# Substitutions in a minibinder against a Dyadobacter DUF7674 protein

The binder covers a mostly helical surface of a DUF7674 domain-containing protein from Dyadobacter. This surface combines a hydrophobic patch, several charged side chains and the start of the target's chain.

Target sequence: MITQFQIIGLLKHELPKMNGKAYFSEIPRAFSSIHASIYCLSDFTRKNLESKHFKTARKCFALAEKIYLDGDIMVQLLIERVFIDSLILEKTIKGKNHLETLIPPVLQKIYLTHQEQISPSHT

Starting design, a 67-residue minibinder: DELIRLVRRAKRAARRMKDPEQKRSILEMIDQYLEAKRNGEYSEYSADKDSFMEEFSRRVIEAVKNQ

Computed backbone of the complex, before any changes:
């Protein structure tokens, strides 16, 4: 089971090129530091999509899916409300089609549900 | 005030969790939140934290009911 205490170590190990300076300090047990590290993962994923670095973007999505599937209650909610919601709020036209194609199935269900919540459609 | 009551209810539920690692993680987060609120610590993002803590607290209570 993945808890908040394992997130920064996991991100450092799996994504060493992700430069989350504030997120890799040994004060990562504070909620704000854990929240920021998940936001950084989301931002890194989006930027790799926009730069067409699809291998890295797929690795980021696979990691987010693993964190969600193996996570405790807090970690799961961080993926839902921080990772997914910041992807919705900050997506660009350039990255939109790649984003919707590359999101793994478990996370895509959350994405579609939250997209309706954040930007409701009457269609 | 209602949120603080909900978070305290979630704390009582979390003490009954069977998984010791999840229990420690959740209790530490709840304690940090309650301490910050008690000390009057505010930021522009406090509403986002309050919304997250409300949804989180409900999930903790539900999870303990179902364990």
């Amino acid at each position: 089971m993945i808890t908040q205490f394992q997130i920064i170590g996991l991100l450092k190990h799996e994504l060493p090129k992700m430069n989350g300076k504030a997120y890799f300090s040994e004060i990562p047990r504070a909620f704000s530091s854990i929240h920021a590290s998940i936001y950084c993962l989301s931002d890194f994923t989006r930027k790799n999509l926009e730069s067409k670095h699809f291998k890295t973007a797929r690795k980021c999505f696979a990691l987010a899916e693993k964190i969600y599937l193996d996570g405790d209650i807090m970690v799961q909610l961080l993926i839902e409300r921080v990772f997914i919601d910041s992807l919705i709020l900050e997506k660009t036209i350039k990255g939109k089609n790649h984003l919707e194609t590359l999101i793994p199935p478990v996370l895509q269900k959350i994405y579609l549900t939250h997209q309706e919540q954040i930007s409701p459609s009457h269609t | 005030d209602e949120l603080i009551r909900l978070v305290r209810r979630a704390k009582r539920a979390a003490r009954r969790m069977k998984d010791p690692e999840q229990k420690r993680s959740i209790l530490e987060m709840i304690d940090q939140y309650l301490e910050a609120k008690r000390n009057g610590e505010y930021s522009e993002y406090s509403a986002d934290k309050d919304s997250f803590m409300e949804e989180f607290s409900r999930r903790v209570i539900e999870a303990v009911k179902n364990q």

The hydrophobic patch comprises target F31, I73, M74, L77 and L78. The binder covers it with M29 from its second helix and F52 and F56 from its third. All structures and outcomes here are computed, not measured, and come from assessing the interface in predicted complexes. Each variant is made from, and compared with, the best design so far.

## Variant 1: E21→K, Q22→V, S25→L

With E21→K, Q22→V and S25→L in the second helix, the design ranks far lower and cannot be placed reliably on the target. Binder Q22 originally hydrogen-bonds to the backbone of target I73, and S25 to target Q4. Valine and leucine side chains cannot make such bonds, which may contribute.

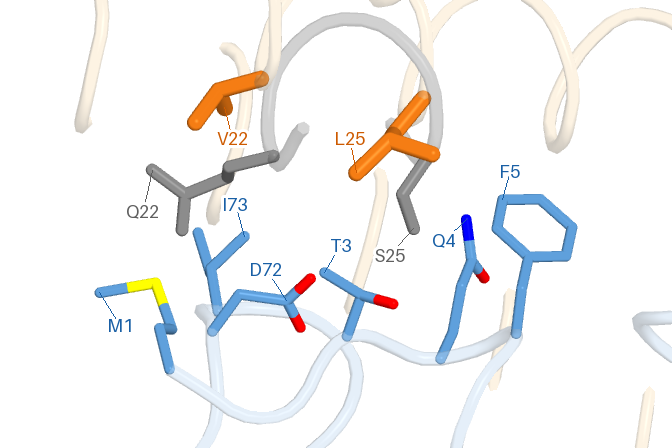
S25→L and Q22→V near target M1, Q4, F5 and I73, with old side chains gray, new ones orange and target residues blue. Dashes in these pictures mark polar contacts in a single prediction; the text counts only contacts that most of the models share.

## Variant 2: Q22→R, Q32→N, E55→A

Combining Q22→R, Q32→N and E55→A is predicted to be very harmful, and the binding mode becomes uncertain. All three original residues make polar contacts: Q22 and Q32 with the target's backbone, and E55 through a salt bridge to target R81. Their separate effects are unknown.

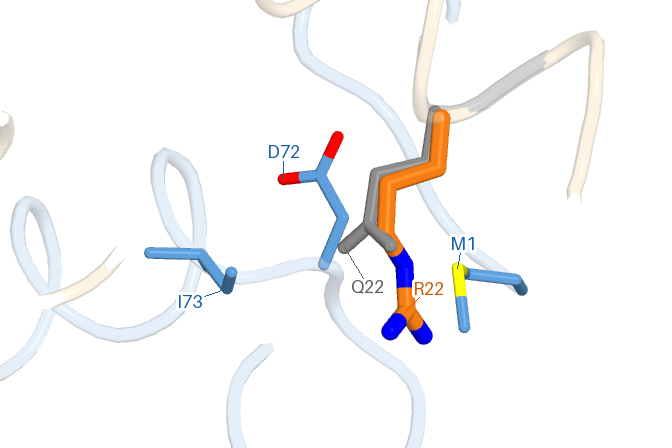
Q22→R, laid onto the earlier pose, near target M1, D72 and I73.

## Variant 3: S25→K, V60→M, A63→F

After S25→K, V60→M and A63→F, the modelled interface deteriorates sharply. Binder K25 hydrogen-bonds to target T3 instead of Q4. In the third helix, F63 gains packing against target I73 while F56 loses it. Giving up the bonds to Q4 is one plausible cost.

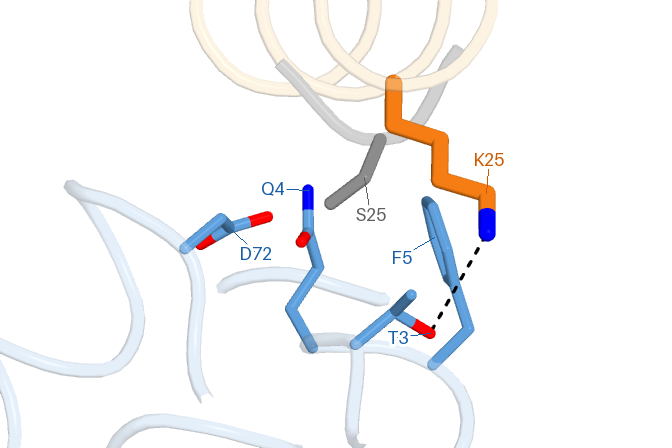
S25→K beside target T3, Q4, F5 and D72.

## Variant 4: F52→H, F56→T, R59→L

The third-helix substitutions F52→H, F56→T and R59→L rank far lower, with no dependable placement. Both phenylalanines on the hydrophobic patch become more polar, and leucine cannot replace the salt bridge from R59 to target E80. Either change could matter.

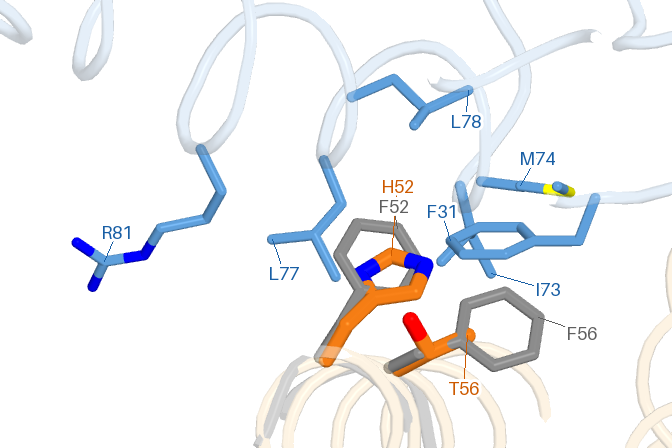
F52→H and F56→T, laid onto the earlier pose, with target F31, I73, M74, L77 and L78.

## Variant 5: E21→A, Q22→E, F56→Y

With E21→A, Q22→E and F56→Y, the modelled interface improves, and all three are carried forward. Tyrosine preserves the aromatic packing against target I73, M74 and L77. Binder A21 loses contact with target T3, and E22 retains only target M1, so the contacts do not explain the gain.

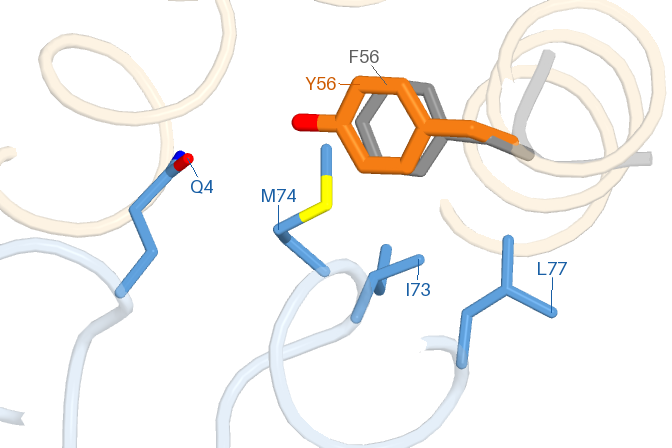
F56→Y among target Q4, I73, M74 and L77.

## Variant 6: E22→M, E28→G, Y56→K

A design carrying E22→M, E28→G and Y56→K is predicted to bind far more weakly, and its position on the target is unresolved. Glycine removes a side chain that meets target F5 and R29, and may loosen the helix. Lysine would bring a charge to the hydrophobic patch.

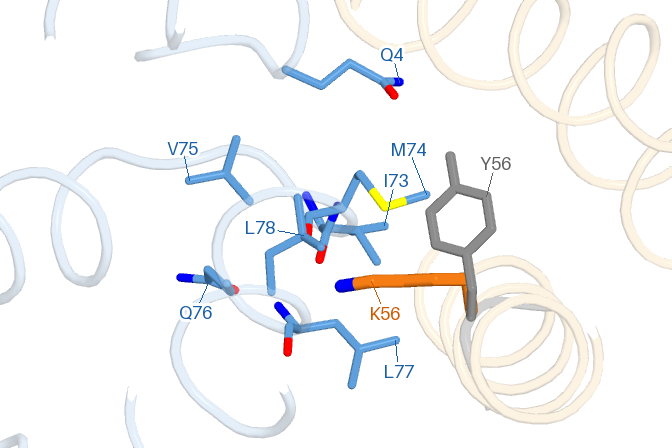
Y56→K, laid onto the earlier pose, near target I73, M74 and L77.

## Variant 7: K49→R

On its own, K49→R in the third helix is predicted to be helpful, and it is kept. Arginine still lies against target F31 but leaves H35, which now hydrogen-bonds to binder D48. Binder Y45 also reaches target S32, and the S51 backbone bonds to target R81. These gains may outweigh packing lost at target M74 and I73.

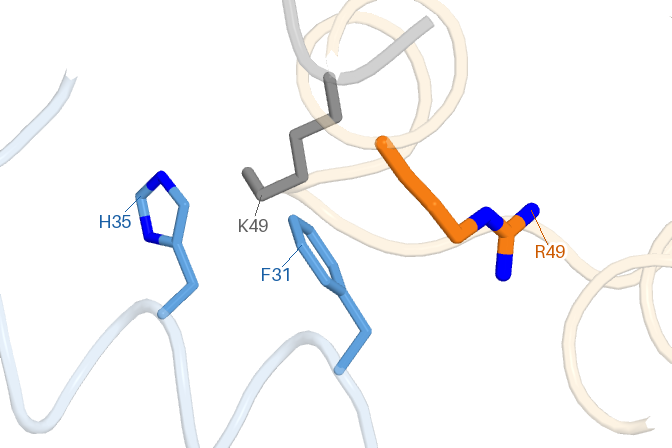
K49→R beside target F31 and H35.

## Variant 8: E28→S, D48→M, M53→L

Together, E28→S, D48→M and M53→L rank much lower. Binder S28 still touches target F5 but lacks the salt bridge to R29, and M48 loses the hydrogen bond to target H35. New packing between binder L53 and target F31 apparently does not compensate.

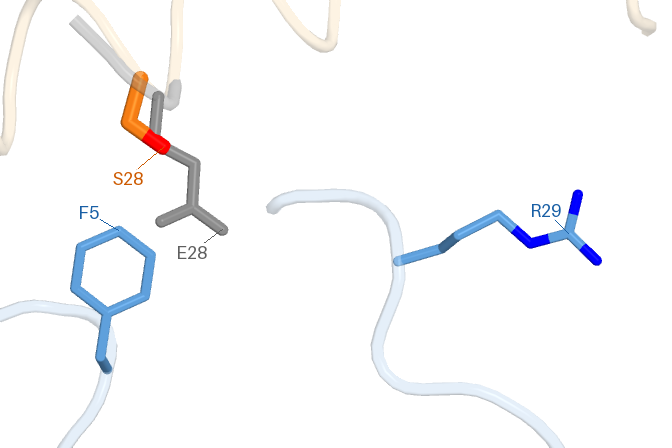
E28→S with target F5 and R29.

## Variant 9: M17→L

The loop substitution M17→L is predicted to be very harmful. Neither side chain holds a lasting contact with the target, yet hydrogen bonds from binder D48 and S51 to target H35 and R81 disappear. The effect seems indirect, and its route is unclear.

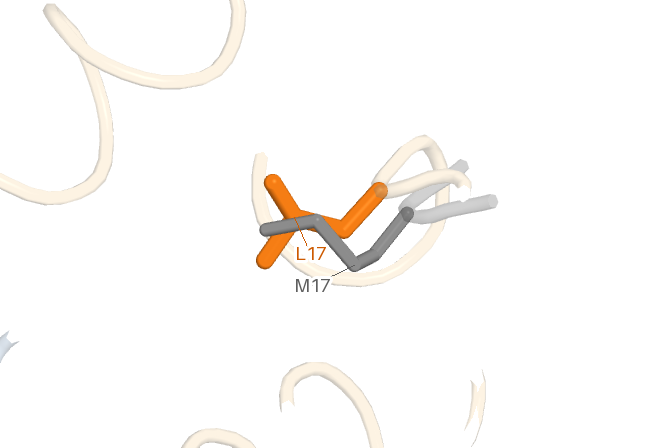
M17→L, with no target residue near enough to draw.

## Variant 10: S25→F

With S25→F alone, the modelled interface deteriorates greatly. The ring rests against target F5 and I34, but the hydrogen bonds to Q4 vanish and the binder shifts. Binder E22 leaves target M1, and E28 leaves target F5 and R29. This suggests that a small polar side chain suits position 25.

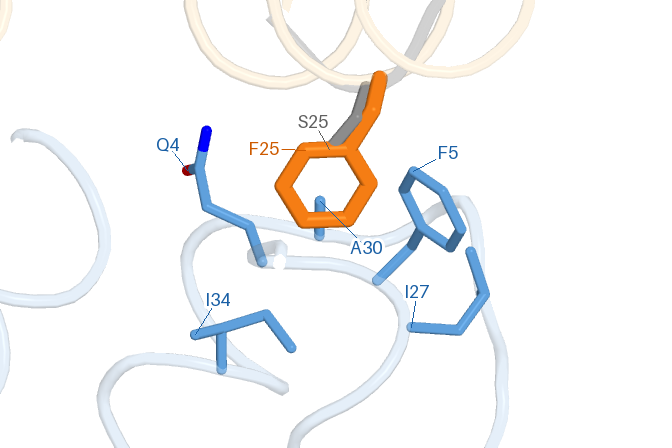
S25→F, with the old binder laid onto the new pose, near target Q4, F5 and I34.

## Variant 11: D19→N, I26→A, D48→E

The design with D19→N, I26→A and D48→E is predicted to bind more tightly and becomes the best design so far. Loop residue N19 now meets target M1, while A26 only grazes target M74. The longer E48 keeps the hydrogen bond to target H35 and adds packing there. Binder E22 also bonds to the backbone of target I73. No single substitution can be credited.

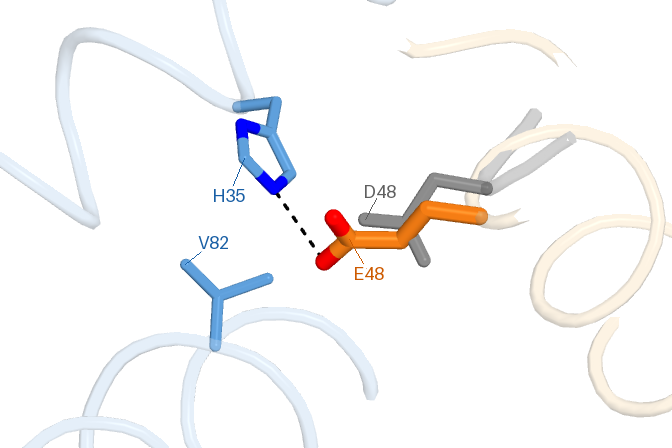
D48→E near target H35 and V82.

## Variant 12: M17→Y, E22→L, F52→I

The set M17→Y, E22→L and F52→I ranks about the same and is not kept. Isoleucine, still hydrophobic, covers target F31, M74 and L77 but misses L78, and binder L22 retains only target M1. Binder E55 loses its salt bridge to target R81. New contacts from binder S25 and M29 may offset these losses.

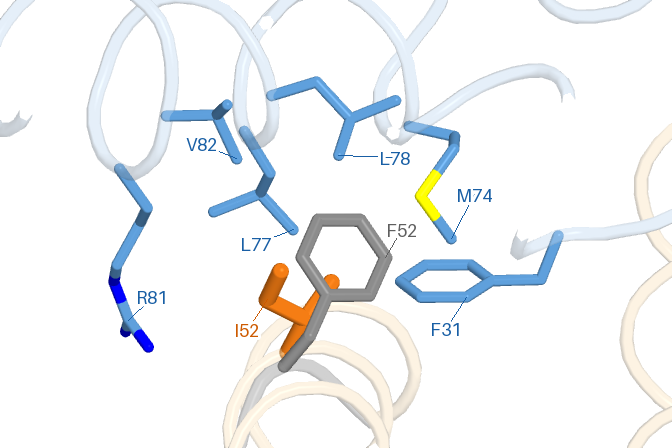
F52→I among target F31, M74, L77 and L78.

## Variant 13: S25→F, R49→W, V60→R

With S25→F, R49→W and V60→R, the design ranks lower. Again F25 trades the hydrogen bonds to target Q4 for packing, and the binder moves. Binder W49 stays on target F31, and R60 gains a salt bridge to target D72, which appears insufficient to make up the difference.

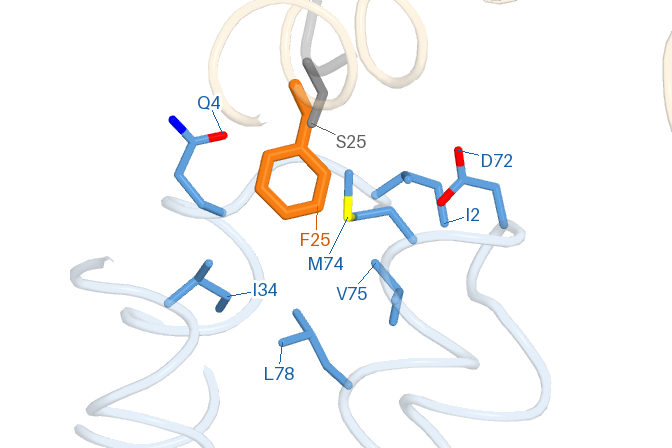
S25→F among target Q4, I34, M74 and V75.

## Variant 14: E22→D, S25→I, Y56→L

After E22→D, S25→I and Y56→L, predicted binding is far weaker and no reliable arrangement emerges. Isoleucine lacks the serine hydroxyl that suits target Q4, leucine removes the ring from target I73 and M74, and aspartate may fall short of the I73 backbone. Any of these could contribute.

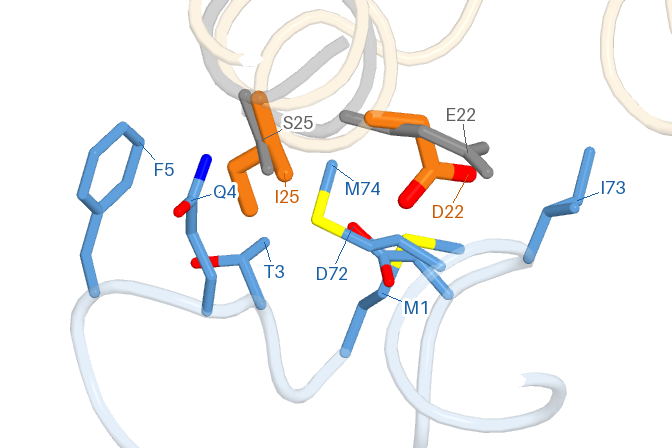
E22→D and S25→I, laid onto the earlier pose, near target M1, Q4, F5, D72 and I73.

## Variant 15: M17→L

In this background, M17→L is predicted to be harmless, though it is not adopted. A marginal contact with target I73 disappears, while binder E22 gains packing there. The contrast with variant 9 suggests that a substitution's effect can depend on the rest of the design.

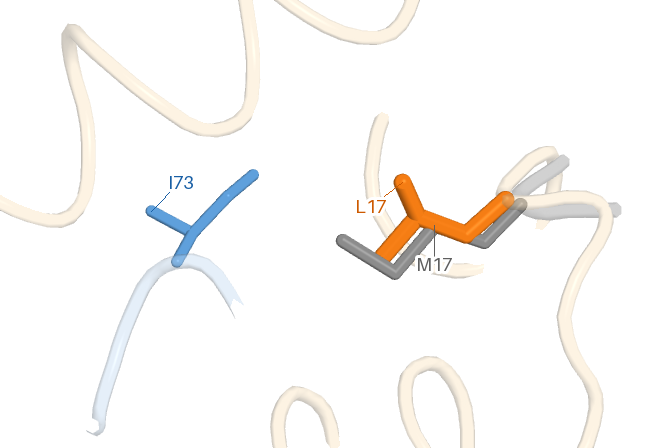
M17→L near target I73.

## Variant 16: E28→Q, E41→D, Y45→W

Introducing E28→Q, E41→D and Y45→W leaves the ranking essentially unchanged, and none is retained. Binder Q28 stays against target F5. The larger W45 adds packing with target P28 and A30 and a hydrogen bond to the R29 backbone, while the shorter D41 loses its salt bridge to target R29. Gain and loss may cancel.

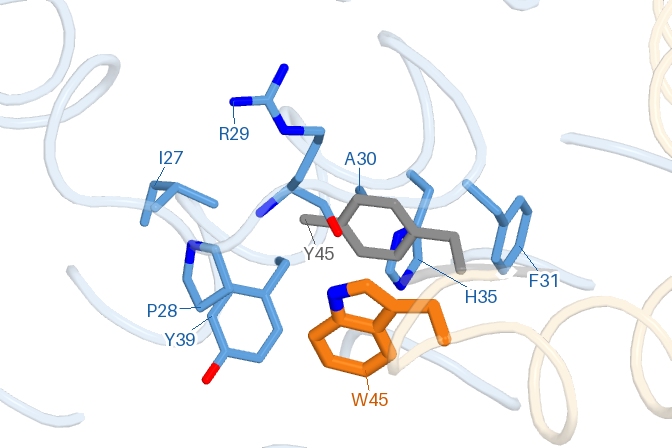
Y45→W beside target P28, R29, A30 and H35.

## Variant 17: E22→K, E41→R, Y56→F

With E22→K, E41→R and Y56→F, the modelled interface deteriorates markedly. Binder K22 loses the bond to the target I73 backbone, and R41 cannot form a salt bridge with target R29. Binder F56 meets the same residues as tyrosine, so the charge reversals are the likelier cause, though neither is isolated.

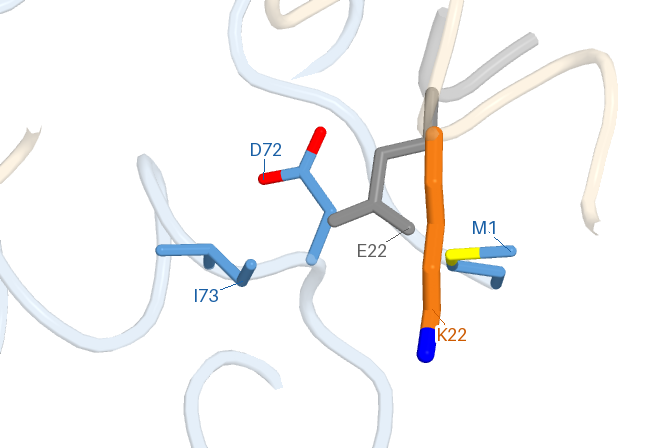
E22→K near target M1, D72 and I73.

## Variant 18: M17→W, R49→M, E55→W

The combination of M17→W, R49→M and E55→W ranks far lower and yields no trustworthy complex. It removes the arginine that helps in variant 7 and puts a bulky ring where E55 meets target L77 and R81. The responsible substitution cannot be identified.

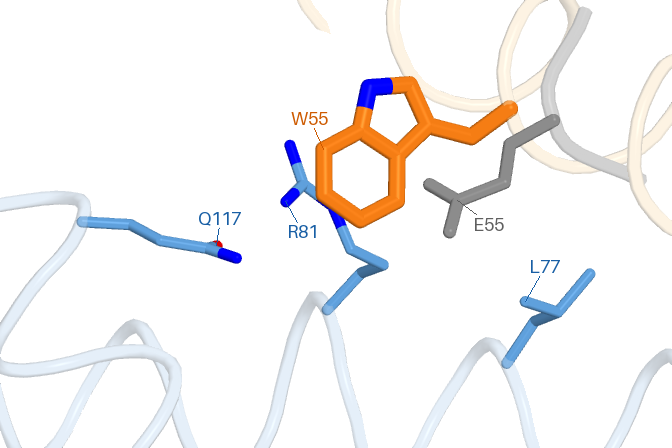
E55→W, laid onto the earlier pose, with target L77, R81 and Q117.

## The resulting design

The best design overall is variant 11, which carries D19→N, E21→A, Q22→E, I26→A, D48→E, K49→R and F56→Y. It ranks far higher than the start, and its interface is predicted with confidence.

Final sequence: DELIRLVRRAKRAARRMKNPAEKRSALEMIDQYLEAKRNGEYSEYSAERDSFMEEYSRRVIEAVKNQ

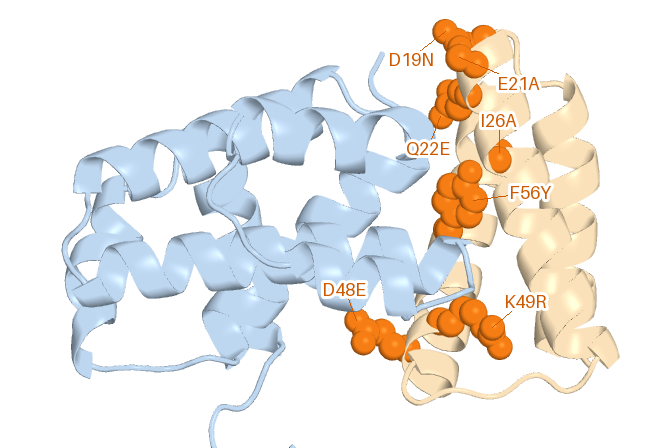
The final complex, with the target pale blue, the binder pale orange and side chains that differ from the start as orange spheres.

## What this target wants from a binder

The predictions favor hydrophobic cover of target F31, I73, M74, L77 and L78 by binder M29, F52 and Y56. Isoleucine is tolerated at 52 in one combination. Every variant without an aromatic ring at 56 ranks far lower, although each carries other substitutions too.

At binder position 25, they favor a small serine hydrogen-bonded to target Q4. All variants with larger residues there rank lower, including phenylalanine on its own.

Around the patch, they favor binder R49 against target F31, the only gain traced to a single substitution. The best design also uses glutamates at 22 for the target I73 backbone, 41 for target R29, 48 for target H35 and 55 for target R81, plus R59 for target E80. Evidence for these is weaker, since the polar contacts at 22, 41 and 55 can be lost without net cost when others appear.

The modelled results argue against bulk at 25, polar replacements for the rings at 52 and 56, and, more tentatively, positive charge at 22 or 41.